# Editing a nanobody against a DUF2789 protein

The target was a DUF2789 domain-containing protein from Pseudomonadota.

Target sequence: MELPLHSMGNLFAQLGLPSDEAAIDGFIAAHAPLSDGMPLASAPFWSPAQARFLREEILEDADWAEVIDQLNVRLHS

Starting nanobody, numbered sequentially along the chain: DVQLQESGGGLVQAGGSLRLSCAASGSLSSFNRVGWWRQAPGKEREFVARIGRSGTIKLADSVKGRFTISIDSAENTLALQMNRLKPEDTAVYYCFALTLPMYWGQGTQVTVSS

This is the structural model for those sequences.
């Protein structure tokens, strides 16, 4: 039995966004840095469904949490 | 407002050990995750270790078997025990705590000489 992969690319695909490395880098460059103290899921560029997914996964200590924390750090850089 | 303060960094020879501590102004048990990230010069901040509210521990592959993360609930401190240090571990180490926002400490320098 294989466990699901929770890579940055798979996260972007789950969010419905282009998921290749160049697209991910471009997304982060276009939107970073978020304001200090802004929760990741509160950023204005997410759709409501994207924001809800991110918020729920941030509050759970589950399979997506690690890669979402990495995205959170990169967008606040 | 959450305040985090790291201590325990310094200069150490390769193969040596350091123990970092992070004191928090609020209860560490109230956060969804607490842990450590590090940043070497010219590089992006890199995940090191975390403890989630459920007690689940995650460590970066590069530090597994060498680093241990723990919480002392009585002292309300987060610790990172770093053993068998390598020059590649040289970085500023940041304590973090997460609810919906991320909170960061000021960082503590760890330098590992060859």
């Amino acid at each position: 039995m294989e466990l699901p992969l929770h890579s940055m690319g798979n996260l972007f695909a789950q969010l419905g966004l282009p998921s290749d490395e160049a697209a991910i880098d471009g997304f982060i460059a276009a939107h970073a840095p978020l304001s200090d103290g802004m929760p990741l899921a509160s950023a204005p560029f997410w759709s409501p469904a994207q924001a809800r997914f991110l918020r729920e996964e941030i509050l759970e200590d589950a399979d997506w949490a690690e890669v979402i924390d990495q995205l959170n750090v990169r967008l606040h850089s | 407002d959450v305040q985090l303060q790291e201590s325990g960094g310094g200069l150490v020879q390769a193969g040596g050990s350091l123990r970092l501590s992070c004191a928090a102004s609020g209860s560490l048990s109230s956060f969804n995750r607490v842990g450590w990230w590090r940043q070497a010069p010219g590089k992006e901040r890199e995940f090191v270790a975390r403890i989630g509210r459920s007690g689940t521990i995650k460590l970066a592959d590069s530090v597994k078997g060498r680093f241990t993360i723990s919480i002392d609930s009585a002292e309300n401190t987060l610790a990172l025990q770093m053993n068998r240090l390598k020059p590649e571990d040289t970085a500023v180490y940041y304590c973090f705590a997460l609810t919906l926002p991320m909170y960061w400490g000021q960082g503590t320098q760890v330098t590992v000489s060859s």

All structures here were modeled, and every verdict on binding is a prediction rather than a measurement.

## R33L, R50I, P101I

The starting nanobody was the first reference. Its R33 (CDR1) hydrogen-bonded to the backbone of target I58 and E60 and formed a salt bridge with D69. R50 (CDR2) paired with target D61, and P101 (CDR3) grazed G37 and P39. Predicted binding was greatly reduced, with no reliable complex. Losing two positive charges opposite an acidic surface was a plausible cause.

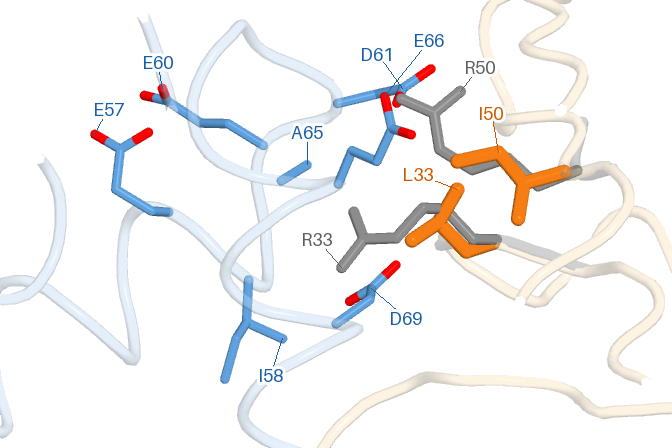
R33L and R50I laid onto the reference pose near target D61 and D69, with old side chains gray, new ones orange and target residues blue. The close-ups each come from a single predicted structure, whose polar contacts are dashed; the text counts only contacts that most of the models share.

## R33E, T56N, L100W

Along with R33, this mutant changed T56, which brushed target D61, and L100, which lay against P39 and L59. It came out far behind in the prediction, without a trustworthy pose. Target D69 might have repelled the new glutamate.

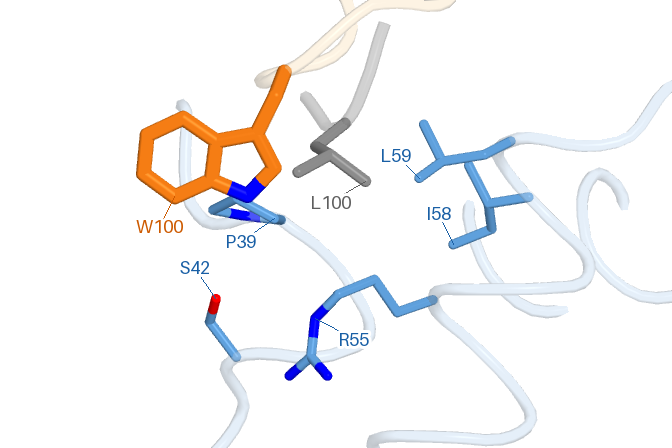
L100W laid onto the reference pose near target P39 and L59.

## R33I, S54H, K58T

Binder R33 paired with target D69 and K58 with E66, while S54 skimmed D61. The mutant was far inferior by the score and could not be placed confidently. Neither isoleucine nor threonine can replace a salt bridge.

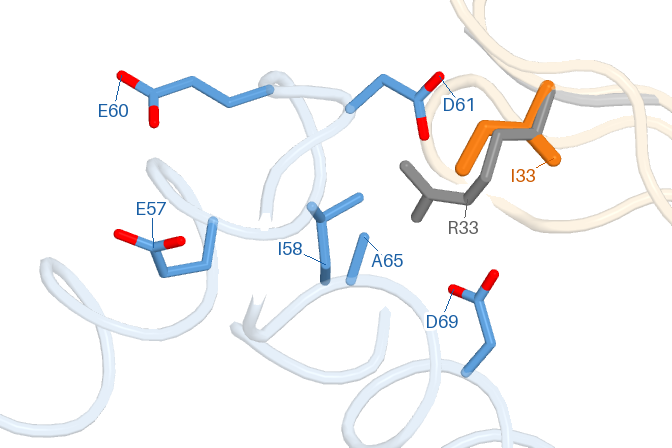
R33I laid onto the reference pose near target I58, E60 and D69.

## N32Y, R50W, L100Q, P101L

Binder N32 hydrogen-bonded to the backbone of target L59, R50 paired with D61, and L100 and P101 lay by P39. Predicted binding improved, and this mutant became the reference.

Y32 rested on target L59, Q100 on P39, and L101 on G37 and P39. W50 made only light contacts and K58 lost its salt bridge, but S54 and T56 engaged target D61. Added nonpolar contact may have helped, though no edit was isolated.

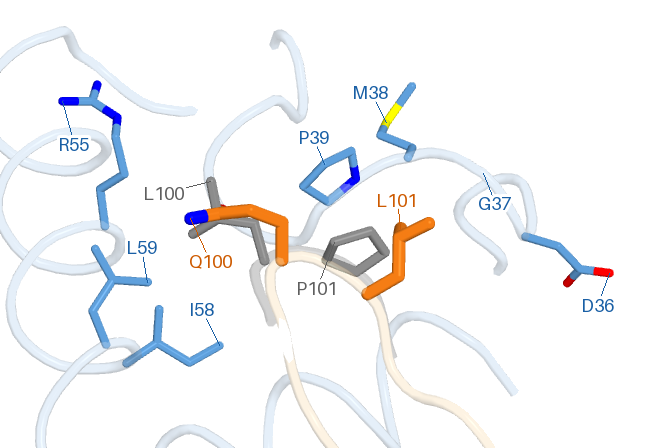
L100Q and P101L near target G37, P39 and L59.

## G52Y, Q100Y

Binder G52 sat just within reach of target D61, and Q100 leaned on P39. The mutant came out behind in the prediction. Y100 kept P39, Y52 grazed A65, and W50 gained E66 and D69. However, target D61 lost T56 and a backbone hydrogen bond with S54, suggesting that the bulky Y52 displaced CDR2.

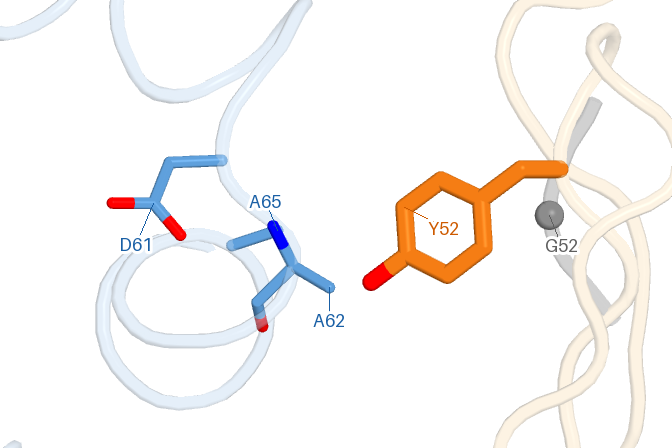
G52Y near target D61, A62 and A65.

## Y32N, W50R, S54G, T56S

Two edits restored starting residues: Y32 had rested on target L59, and W50 had skimmed D61, A65, E66 and D69. Binder S54 and T56 both contacted D61. Predicted binding was reduced, although N32 regained its hydrogen bond and R50 and K58 their salt bridges. Those polar contacts apparently did not make up for the two lost rings.

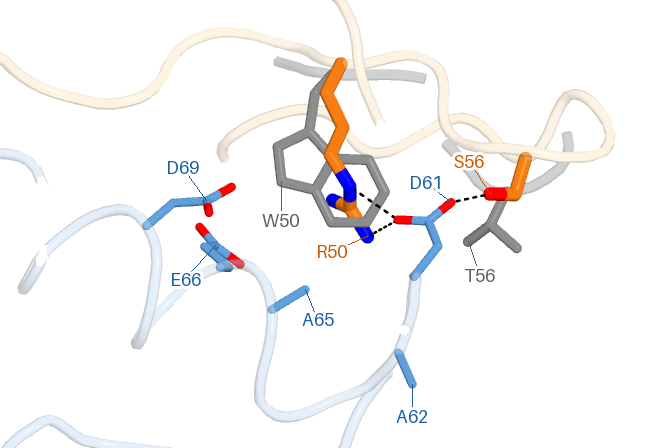
W50R and T56S near target D61, A65 and E66.

## R33N, W50Y, R53L, T56D

Binder R33 held target D69, W50 lay lightly on the same helix, and R53 and T56 contacted D61. The mutant fell far behind in the prediction, with no dependable pose. Removing two arginines and adding an aspartate probably suited this acidic surface poorly.

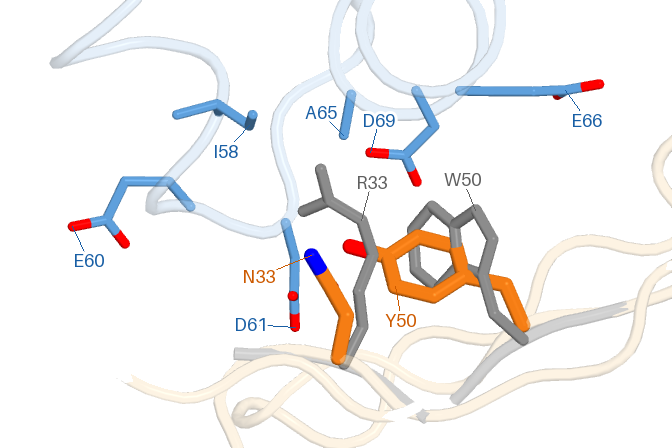
W50Y and R33N laid onto the reference pose near target D61, A65 and D69.

## Y32W, F96D

Binder Y32 covered target L59, and F96 grazed D69. This mutant was inferior by the score. W32 kept L59, but D96 found no stable partner, and M102 traded target N72 and H76 for D69. A carboxylate near D69 may have been unfavorable.

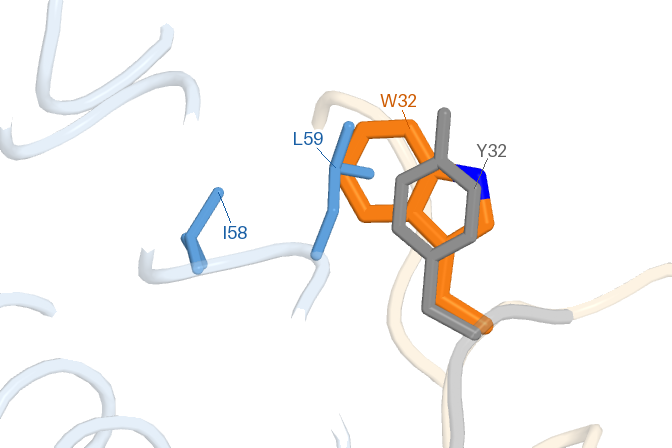
Y32W near target I58 and L59.

## Y32W, S54F

The same edit beside target L59 was paired with one at binder S54, which hydrogen-bonded to D61. Predicted binding was essentially unchanged, so the reference stayed. W32 reached target I58 as well as L59, and F54 lay against D61, keeping the backbone hydrogen bond. Tryptophan seemed tolerable at 32, pointing to F96D as the previous mutant's likelier problem.

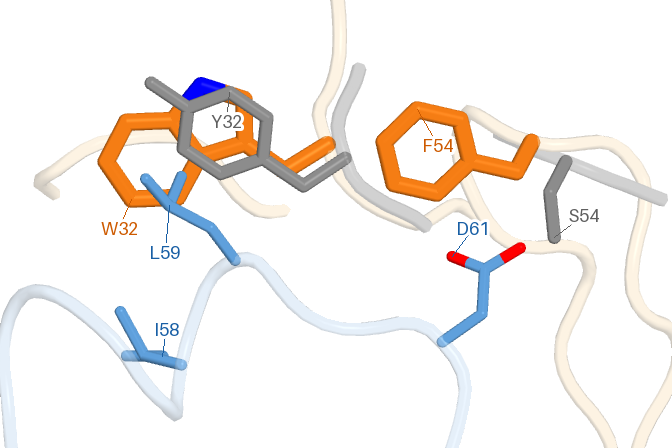
Y32W and S54F near target I58, L59 and D61.

## T56S, T99D, Q100E

Binder T56 pressed on target D61, T99 had no lasting contact, and Q100 met P39. The mutant came out ahead in the prediction and became the reference.

S56 only brushed D61, D99 had no partner, and E100 stayed on P39. Elsewhere, K58 recovered its bridge to target E66 and L101 added M38. Any benefit appeared indirect, since the edited residues gained no contacts.

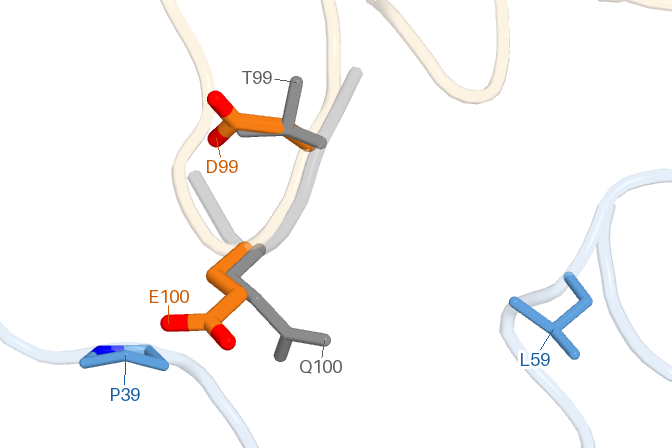
Q100E and T99D near target P39 and L59.

## R33N, K58R, F96K, E100W

Binder R33 and K58 bridged to target D69 and E66, F96 skimmed D69, and E100 touched P39. Predicted binding dropped sharply, and no credible complex emerged. Extra positive charge elsewhere did not rescue a mutant lacking R33, suggesting that placement mattered.

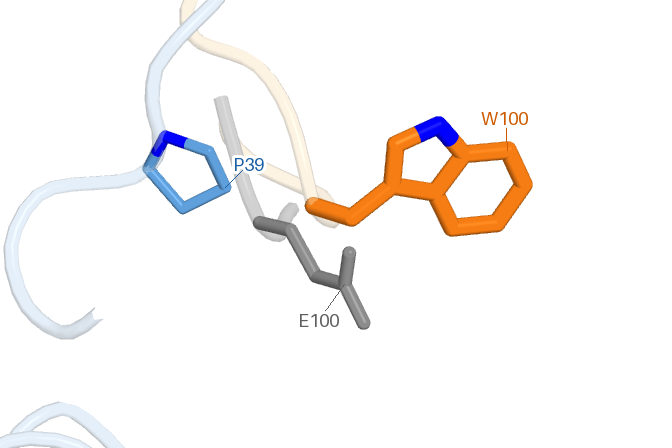
E100W laid onto the reference pose near target P39.

## Y32H, L98I, L101V

Binder Y32 rested on target L59, L98 on I58, and L101 across G37, M38 and P39. The mutant was far inferior by the score. H32 kept L59, but I98 lost I58 and V101 retained only G37. These beta-branched side chains probably lacked leucine's reach.

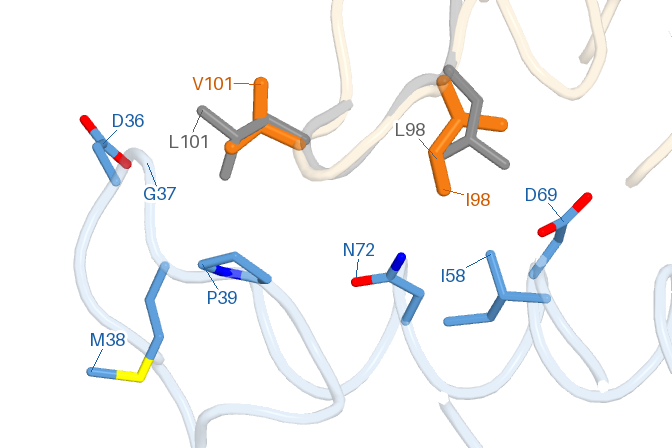
L101V and L98I near target G37, M38, P39 and I58.

## S54R, L98R, E100I

Binder S54 made a backbone hydrogen bond with target E60, L98 met I58, and E100 met P39. Predicted binding was reduced. R54 and R98 formed salt bridges with target E60 and D69, and I100 kept P39, but L101 lost M38 and M102 lost H76. The new bridges may not have repaid the cost of burying charge.

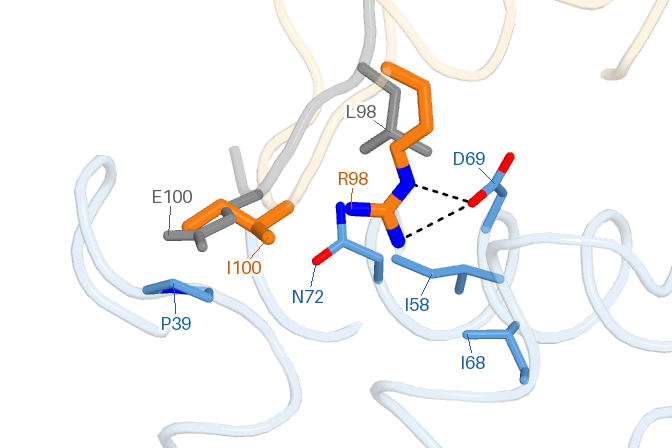
L98R and E100I near target P39, I58 and D69.

## Y32F, W50D, F96Y, L101P

Binder Y32 touched target L59, W50 and F96 grazed D69, and L101 covered G37 through P39. This mutant finished far behind in the prediction, its placement uncertain. Likely liabilities were an aspartate facing acidic residues and proline's shorter reach.

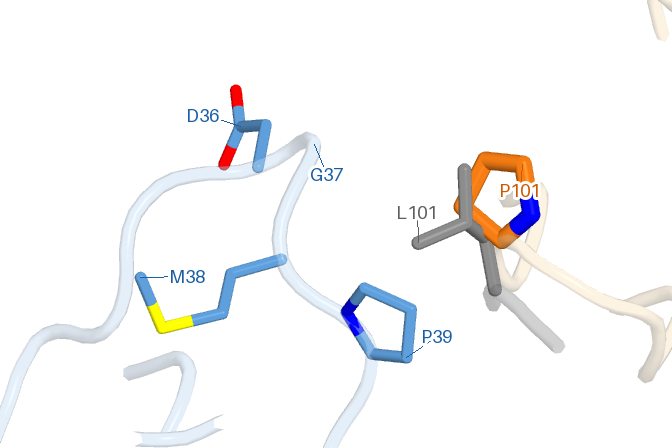
L101P laid onto the reference pose near target G37, M38 and P39.

## R33W, R53S

Binder R33 engaged target D69 and the I58 backbone, while R53 made a backbone hydrogen bond with E60. Predicted binding was greatly reduced, leaving no convincing pose. Tryptophan's bulk presumably could not substitute for arginine's charge, though R53S may also have contributed.

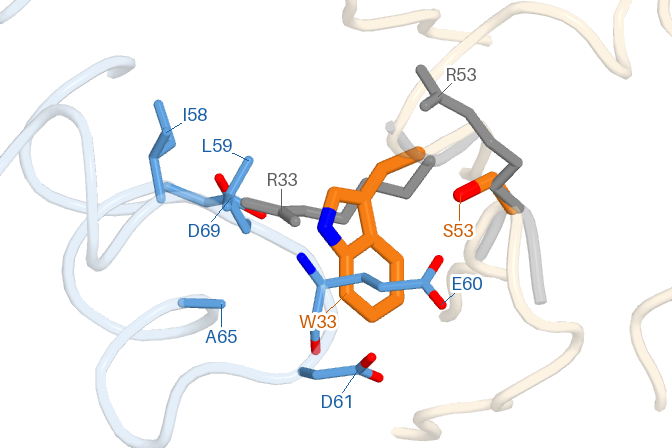
R33W and R53S laid onto the reference pose near target I58, E60 and D69.

## G52A, K58R

Binder G52 brushed target E60, and K58 paired with E66. The prediction was about level, and neither edit was kept. A52 fitted against target E60 and D61, while R58 preserved the salt bridge. A small side chain and a conserved charge seemed easily accommodated.

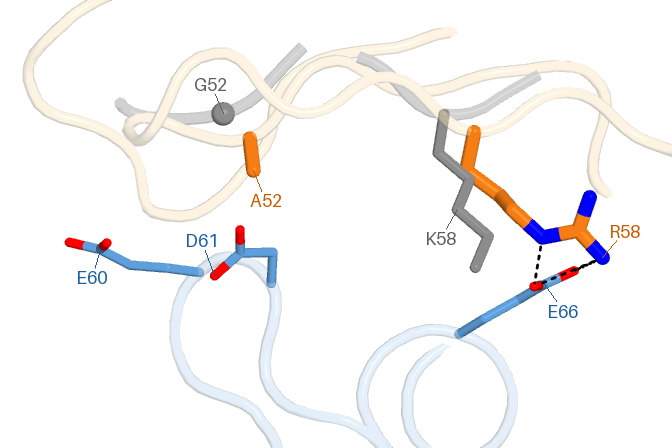
K58R and G52A near target E60, D61 and E66.

## Y32Q, L98I, L101D, M102R

Binder Y32 and L98 contacted target L59 and I58, L101 covered G37 through P39, and M102 lay along N72, V73 and H76. By the score the mutant was far inferior, and its pose was unresolved. Polar or charged replacements at three packing positions probably sacrificed hydrophobic contact.

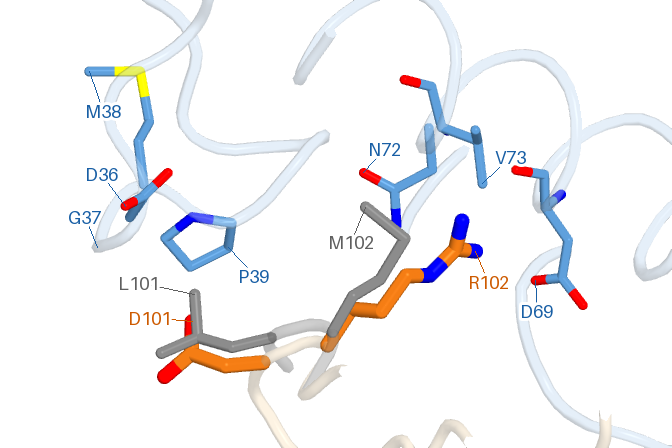
M102R and L101D laid onto the reference pose near target P39, N72 and V73.

## S54G, E100Q

Binder S54 made a backbone hydrogen bond with target E60, and E100 sat on P39. Predicted binding improved, making this mutant the reference.

G54 had no steady contact, while Q100 lay against target R55 and hydrogen-bonded to its backbone, which an amide can do as a donor. Y32 added target E60, R33 shifted its hydrogen bond to L59, and L98 left I58. Both edits had appeared in earlier mutants, so their value probably depended on context.

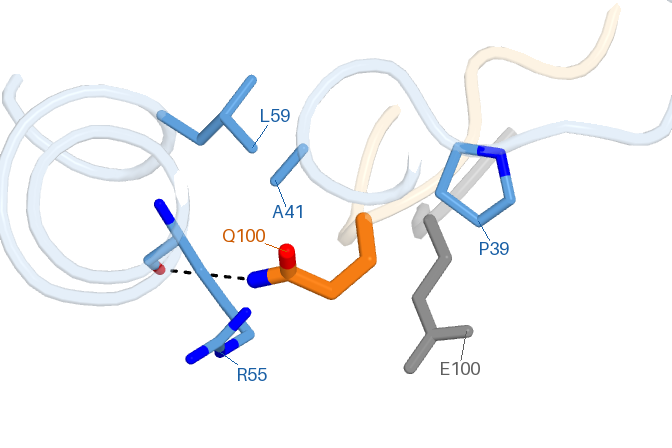
E100Q near target P39, R55 and L59.

## What the predictions favor

That last mutant was the best overall, far ahead of the start in the prediction and with a confidently modeled interface. It carried N32Y, R50W, S54G, T56S, T99D, L100Q and P101L.

Final sequence: DVQLQESGGGLVQAGGSLRLSCAASGSLSSFYRVGWWRQAPGKEREFVAWIGRGGSIKLADSVKGRFTISIDSAENTLALQMNRLKPEDTAVYYCFALDQLMYWGQGTQVTVSS

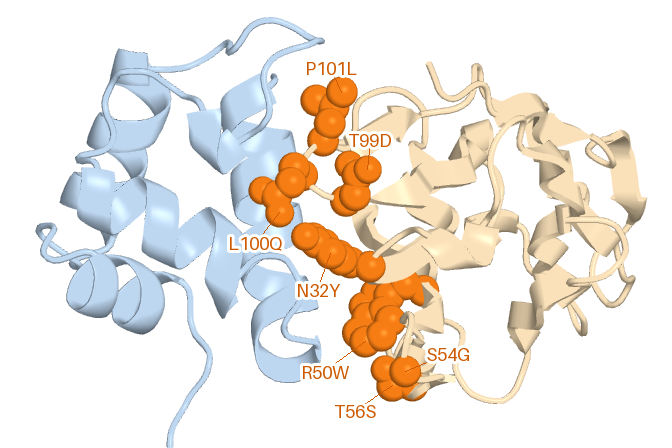
The final complex, with the target pale blue, the binder pale orange and side chains that differ from the start as orange spheres.

The predictions favored well-placed positive charges on the binder: R33 against target D69, lysine or arginine at 58 against E66, and, in the final model, R53 against E60. Every mutant lacking R33 lost its pose, although each carried other edits too.

Around those charges, the favored design had aromatic Y32 on target L59, W50 on A62 and A65, and L101 on G37 and P39. Its Q100 offered an amide to the target R55 backbone. Binder W37, M102 and W104, all retained from the start, covered target V73.

The predictions argued against replacing binder R33, putting acids at 50 or 96, adding a large ring at 52, or swapping the leucines at 98 and 101 for beta-branched or charged residues. Because edits always came in groups, these preferences remained inferences.